# Recognition of phosphopantetheine adenylyltransferase by a minibinder

The target is phosphopantetheine adenylyltransferase from Actinomycetota, an enzyme of coenzyme A biosynthesis.

Target sequence: MSKIAIYPGSFDPLTLGHLSVLGRGSSLFDRVILAVVHNPSKKPFFNQDKRLQAAMTAVQEAGLANVEVVAVDHGLLVDAATKLGATAIIKGFRNSADIDYELPMAEVNRDLGGIETVFMPAAIQHGFVSSSLVRQVFELGGDVSGYVPESVLKMMQEEKR

Starting minibinder, 63 residues: SRRSRRYFLENLAGIIIFIGGEVYTLEKLAEMDEDDLRRLFSRVFSEETVEEMLELIRERRRQ

The site on the target includes a helix bearing R24, S27 and L28, the adjoining loop residue F29, and a strand running from E116 to P121. F93, I99, L103 and A106 offer further nonpolar surface, alongside the charged E107 and R110.

Every structure and binding effect described here is computed, not measured. Each round edits the baseline, the best design up to that point, and is compared with it.

## Round 1: F to M at position 8

F8, in the binder's first helix, rests against target L28. With methionine, predicted affinity is essentially unchanged, and the baseline stays. M8 also reaches L28, suggesting that an aromatic ring is unnecessary here.

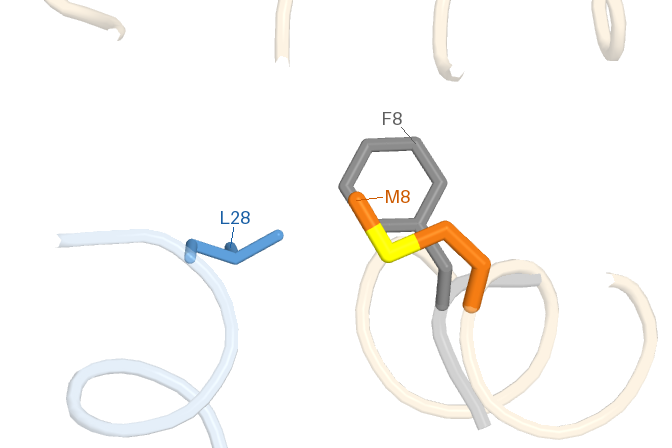
F to M at position 8 beside target L28, with the old side chain gray, the new one orange and the target blue. In every panel, a dashed line is a polar contact in that particular model; the text goes by what most predictions agree on, which may be fewer bonds.

## Round 2: F to V at position 8

The same binder phenylalanine, lying against target L28, becomes a short, branched valine. The predicted effect is neutral, and F8 is retained. V8 makes no consistent target contact, so the contact from this position appears to contribute little.

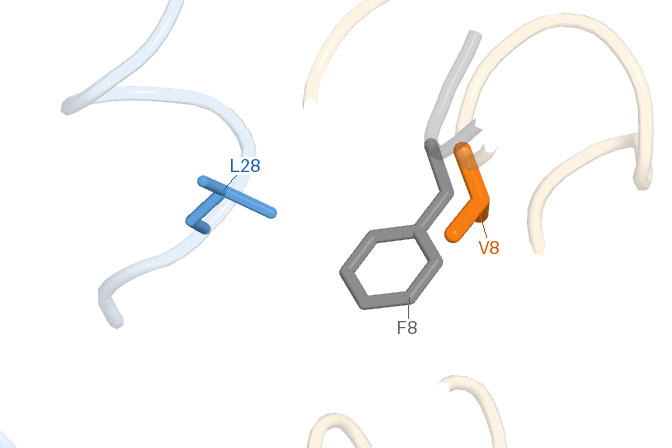
F to V at position 8, with target L28.

## Round 3: G to P at position 20

Binder G20 lies in a loop that only grazes target R110 and E116. The proline variant is expected to be a weaker binder. It has no reliable placement on the target, possibly because proline's ring forbids a backbone turn that glycine allows.

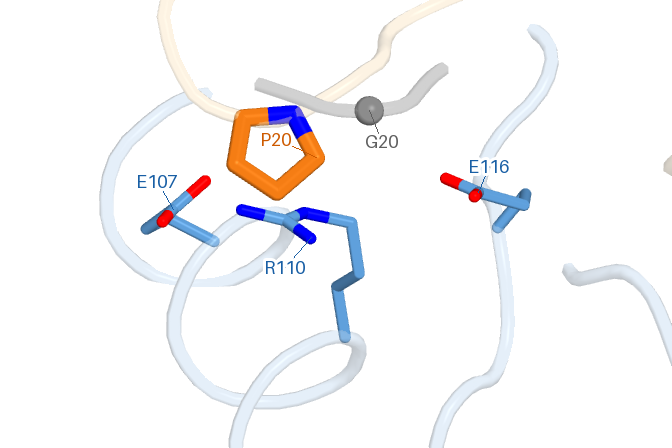
G to P at position 20, superimposed on the baseline pose near target E107, R110 and E116.

## Round 4: V to L at position 23

V23, on the binder's second strand, contacts target L103. Leucine is expected to enhance affinity greatly, and this variant becomes the baseline.

L23 still meets L103. Elsewhere, binder F18 gains contact with target R110, while binder R43 and S46 form backbone hydrogen bonds with target T87 and L28, respectively. The longer side chain probably fits the nonpolar patch more fully and helps the whole binder settle.

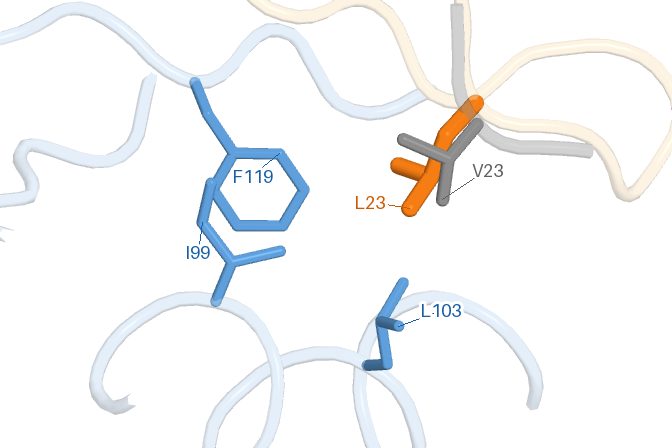
V to L at position 23, with target I99, L103 and F119.

## Round 5: I to Y at position 19

I19, on the binder's first strand, leans on target E116. The modelled interface deteriorates with tyrosine. Y19 keeps that contact, but binder R43 loses its salt bridge to E116 and its bond to target T87, and binder F18 leaves target R110. The ring may crowd this charged region.

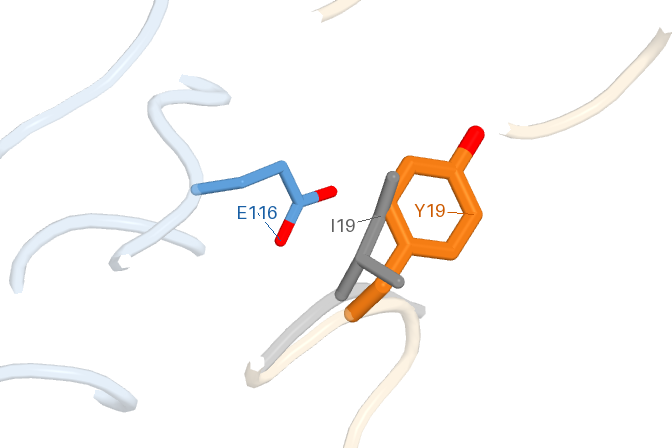
I to Y at position 19, with target E116.

## Round 6: G to W at position 20 and T to Y at position 49

Binder G20 skims target R110 and E116. T49, in the binder's fourth helix, touches target L28 and hydrogen-bonds to its backbone. Together the edits are predicted to destabilize the complex severely. No dependable binding arrangement emerges. Either large ring could be hard to accommodate, and their effects cannot be separated.

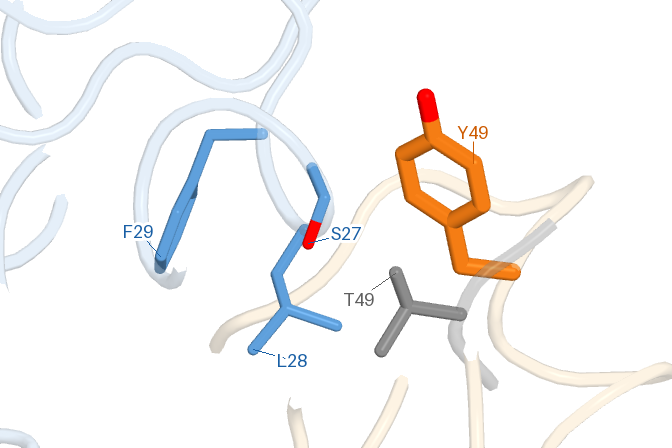
T to Y at position 49, with target S27, L28 and F29.

## Round 7: V to Y at position 44 and S to Y at position 46

V44, in the binder's third helix, contacts target F29 and E116. Binder loop residue S46 touches F29 and hydrogen-bonds to the backbone of target L28. The predicted effect is strongly negative. The binder's position becomes uncertain, perhaps because this closely fitted region lacks room for two tyrosines.

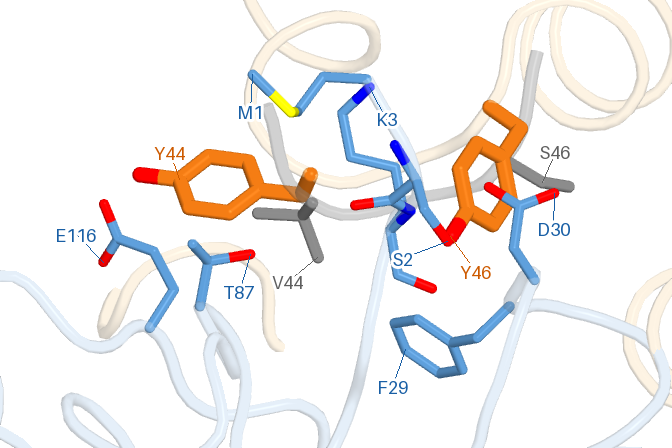
V to Y at position 44 and S to Y at position 46, superimposed on the baseline pose near target K3, F29, T87 and E116.

## Round 8: G to A at position 14

Binder loop residue G14 lies at the margin of target F93, F119 and P121. Alanine is expected to reduce affinity sharply. A14 contacts P121, but binder N11 and A13 lose their backbone hydrogen bonds to target R24, and binder F18 parts from target R110. Even a methyl group seems enough to shift the loop.

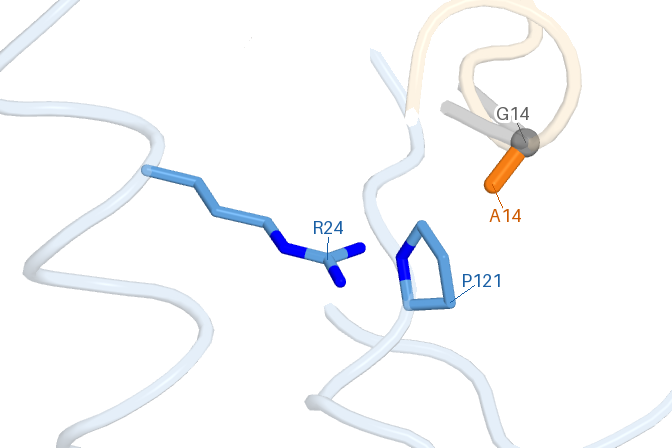
G to A at position 14, with target R24 and P121.

## Round 9: N to D at position 11

N11, in the binder's first helix, lies against target R24 and S27, hydrogen-bonding to R24 through its backbone and to S27 through its side chain. Aspartate is predicted to destabilize the complex. D11 still touches R24 but makes neither bond, and distant contacts also lapse. Unlike asparagine's amide, a carboxylate cannot donate a hydrogen bond, which may outweigh any attraction to the arginine.

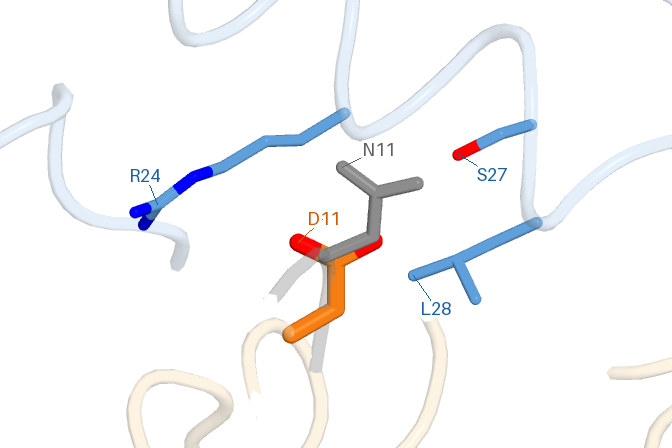
N to D at position 11, with target R24, S27 and L28.

## Round 10: S to Y at position 46

Binder S46 sits against target F29 and bonds to the backbone of target L28 through both its own backbone and its hydroxyl. The tyrosine variant is expected to be a much weaker binder. It docks differently, with Y46 against target I124, suggesting that the ring cannot fit serine's place. This edit alone could account for round 7, leaving the effect of tyrosine at position 44 unknown.

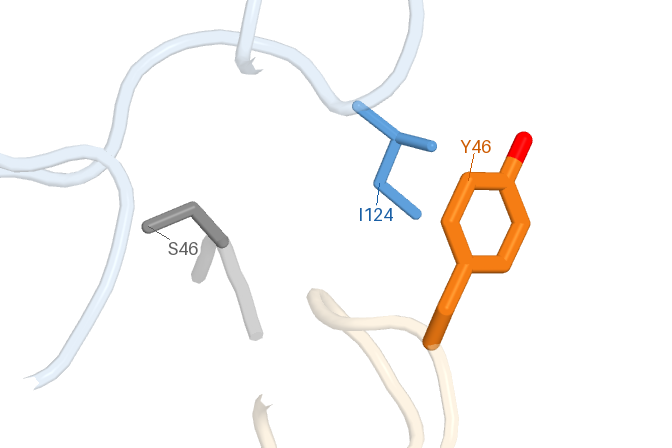
S to Y at position 46 near target I124, with the baseline binder superimposed on the new pose.

## Round 11: I to W at position 19

Tryptophan replaces the binder isoleucine that contacts target E116. The modelled interface deteriorates markedly. W19 retains the contact and adds a hydrogen bond to E116, while binder F18 loses target R110. As with tyrosine, aromatic bulk probably disturbs the strand's fit, and the added bond does not compensate.

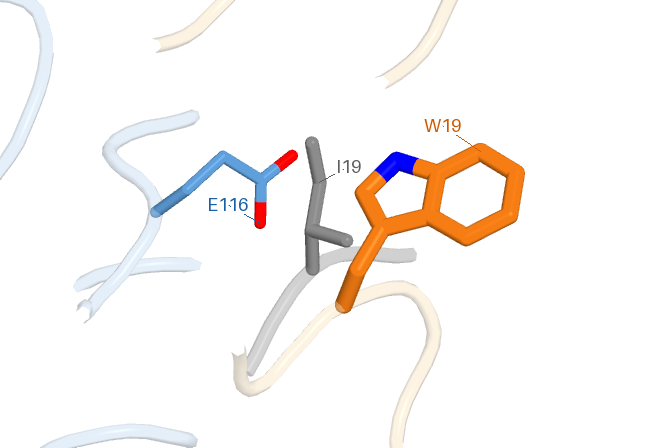
I to W at position 19, with target E116.

## Round 12: N to F at position 11 and L to F at position 12

Binder N11 hydrogen-bonds to target R24 and S27, and its helical neighbor L12 touches target L28. The pair of edits is expected to reduce affinity greatly. F11 rests on R24 without those bonds, and F12 has no persistent contact. Binder I15 gains target V118, but binder A13 loses its bond to R24. Lost polar bonding, added bulk or both may be responsible.

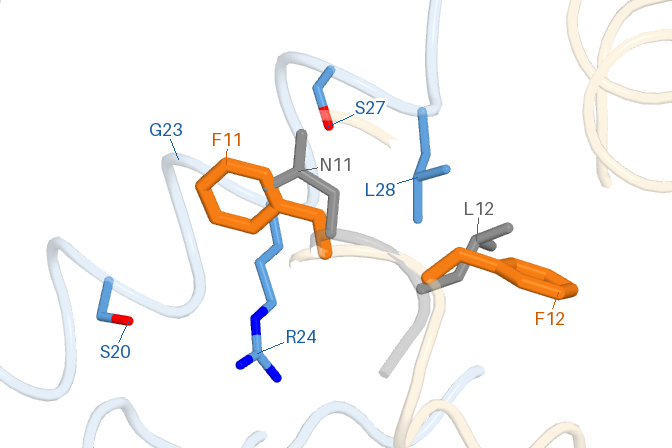
N to F at position 11 and L to F at position 12, with target R24, S27 and L28.

## Round 13: I to L at position 16 and F to P at position 18

These residues in the binder's first strand pair backbone to backbone with target F119 and T117, respectively. I16 also contacts target F93 and I99, while F18 covers target L103, A106, E107 and R110. The predicted effect is negative and large. No trustworthy pose results, plausibly because strand pairing fails, though this round cannot apportion the loss.

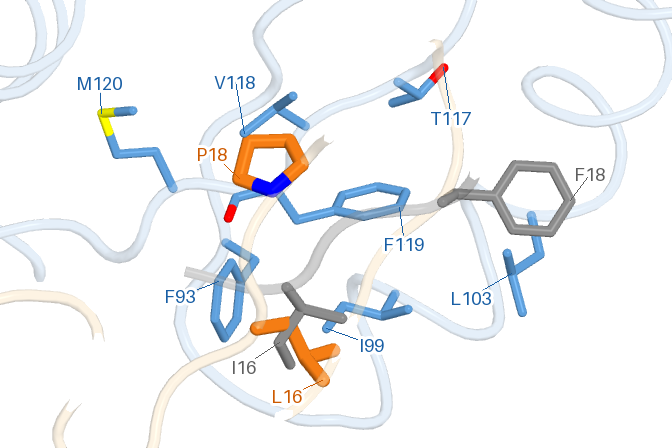
I to L at position 16 and F to P at position 18, superimposed on the baseline pose near target F93, I99, L103, T117 and F119.

## Round 14: F to P at position 18

Binder F18, which bridges target T117 and the helical surface around L103, now changes alone. Proline is predicted to destabilize the complex greatly. The binder again cannot be placed reliably. Proline lacks both the aromatic ring and a backbone NH, so it probably disrupts packing and pairing together. It suffices to explain round 13, leaving leucine at position 16 unresolved.

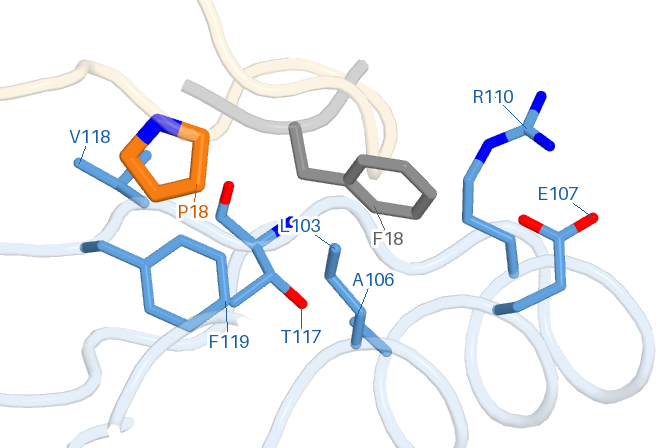
F to P at position 18, superimposed on the baseline pose near target L103, A106, E107, R110 and T117.

## Round 15: I to Y at position 15

Binder loop residue I15 nestles against target M120. With tyrosine, the design is expected to be a far weaker binder. Y15 keeps M120 and reaches target R24 and L28, but binder N11 and A13 lose their backbone bonds to R24, and binder L12 loses L28. The ring apparently gains its contacts by displacing more useful ones.

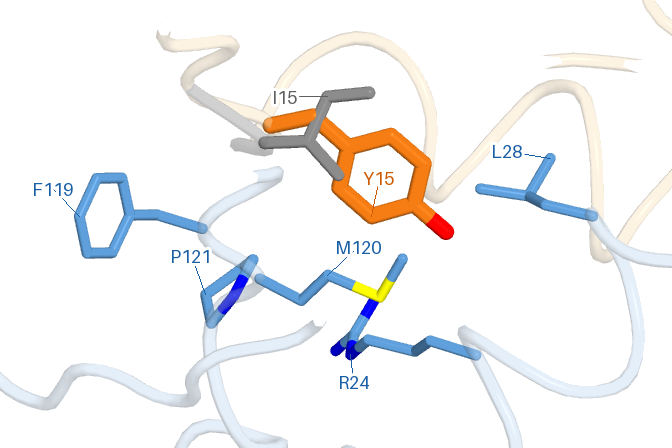
I to Y at position 15, with target R24, L28 and M120.

## Round 16: L to A at position 9 and L to V at position 12

In the binder's first helix, L9 has no lasting target contact and L12 touches target L28. The modelled interface improves, and both edits enter the baseline.

A9 remains away from the interface, and V12 keeps L28. Binder I15, F18 and V44 gain target V118, F119 and A88, respectively, while binder Y7, R43 and V44 lose target S27, T87 and F29. Smaller side chains may let the binder sit better along the target strand, but neither edit can be credited alone.

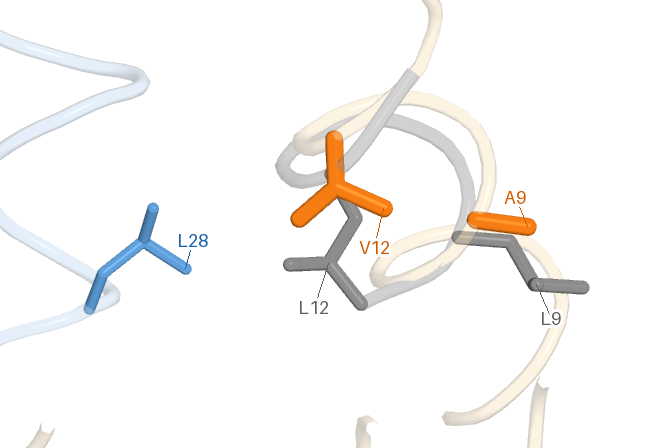
L to A at position 9 and L to V at position 12, with target L28.

## Round 17: A to L at position 13

Binder loop residue A13 bonds to target R24 through its backbone. The predicted effect of leucine is strongly negative. That bond survives, but binder I15, F18 and F45 lose target M120, R110 and V118, respectively. The extra bulk may shift the binder across the site.

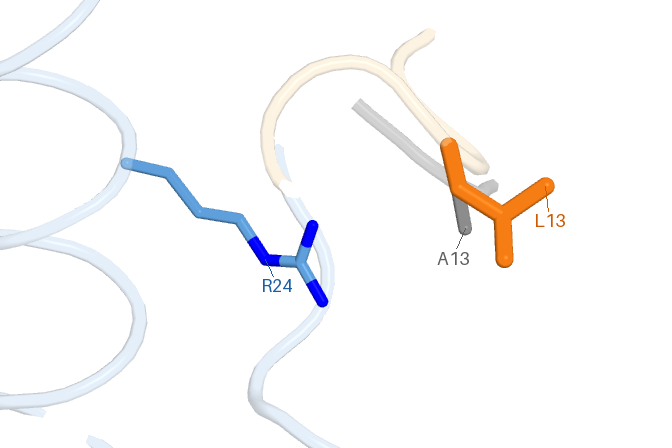
A to L at position 13, with target R24.

## Round 18: F to L at position 8 and V to A at position 12

Binder F8 and V12 both contact target L28. With both edited, the modelled interface deteriorates substantially. L8 keeps the contact, but A12 scarcely reaches it. Binder Y7 and N11 gain packing against target S27, while binder I15 loses target V118 and M120. The earlier tolerance at position 8 suggests that alanine is too small at position 12, although neither edit is isolated.

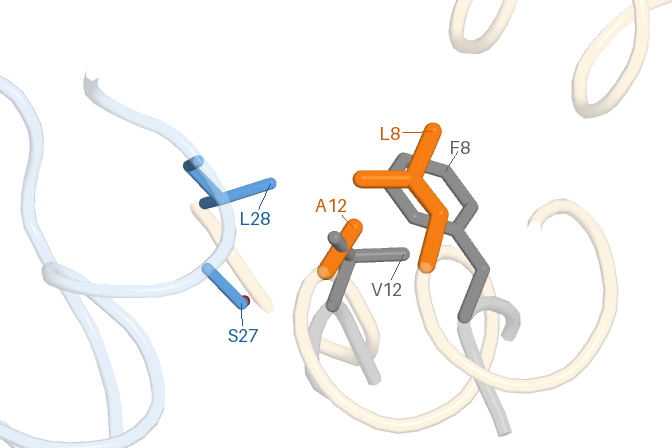
F to L at position 8 and V to A at position 12, with target S27 and L28.

## Round 19: N to W at position 11

Binder N11 rests on target R24 and hydrogen-bonds to both it and target S27. Tryptophan is expected to reduce affinity steeply. W11 keeps the backbone bond to R24 and touches S27 without bonding to it, while binder I16, F18 and V44 lose some packing. Every replacement tried here loses the S27 bond, suggesting that the small amide matters.

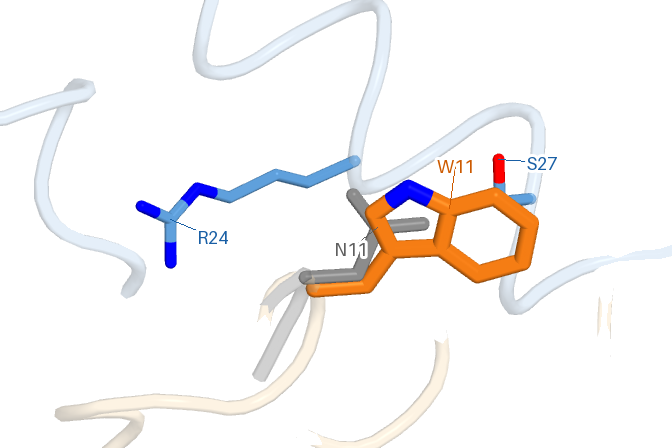
N to W at position 11, with target R24 and S27.

## The resulting design

The best design is the round 16 baseline, carrying L to A at position 9, L to V at position 12 and V to L at position 23. It is expected to be a much stronger binder than the start, and its interface is modelled with confidence.

Final sequence: SRRSRRYFAENVAGIIIFIGGELYTLEKLAEMDEDDLRRLFSRVFSEETVEEMLELIRERRRQ

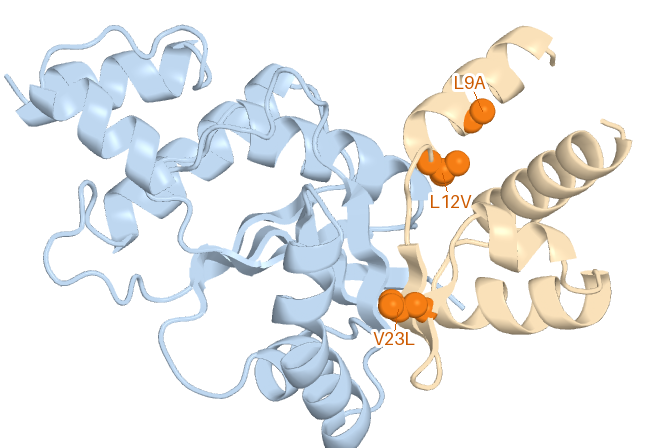
The whole final complex, with the target pale blue, the binder pale orange and side chains that differ from the start as orange spheres.

## What this target wants from a binder

The predictions favor a binder strand that pairs with target T117 and F119, with aliphatic I16 and aromatic F18 covering the neighboring nonpolar surface. Leucine is preferred to valine at binder position 23, where it finally contacts target I99, L103 and F119. Isoleucine suits binder positions 15 and 19, and binder R43 supplies a salt bridge to target E116.

Around target R24, S27 and L28, they favor compact binder residues that preserve hydrogen bonds: asparagine at 11, alanine at 13, glycine at 14 and serine at 46. Binder V44, F45 and T49 add contacts, although their individual worth is untested. A medium-sized aliphatic residue suits position 12, with valine faring best in combination with alanine at 9. Position 8 tolerates methionine or valine in the starting design.

The predictions disfavor proline at binder positions 18 and 20, aromatic rings at 11, 15, 19 and 46, aspartate at 11, and added bulk at 13 or 14. In these models, a new local contact is a poor trade when it costs hydrogen bonds or packing elsewhere.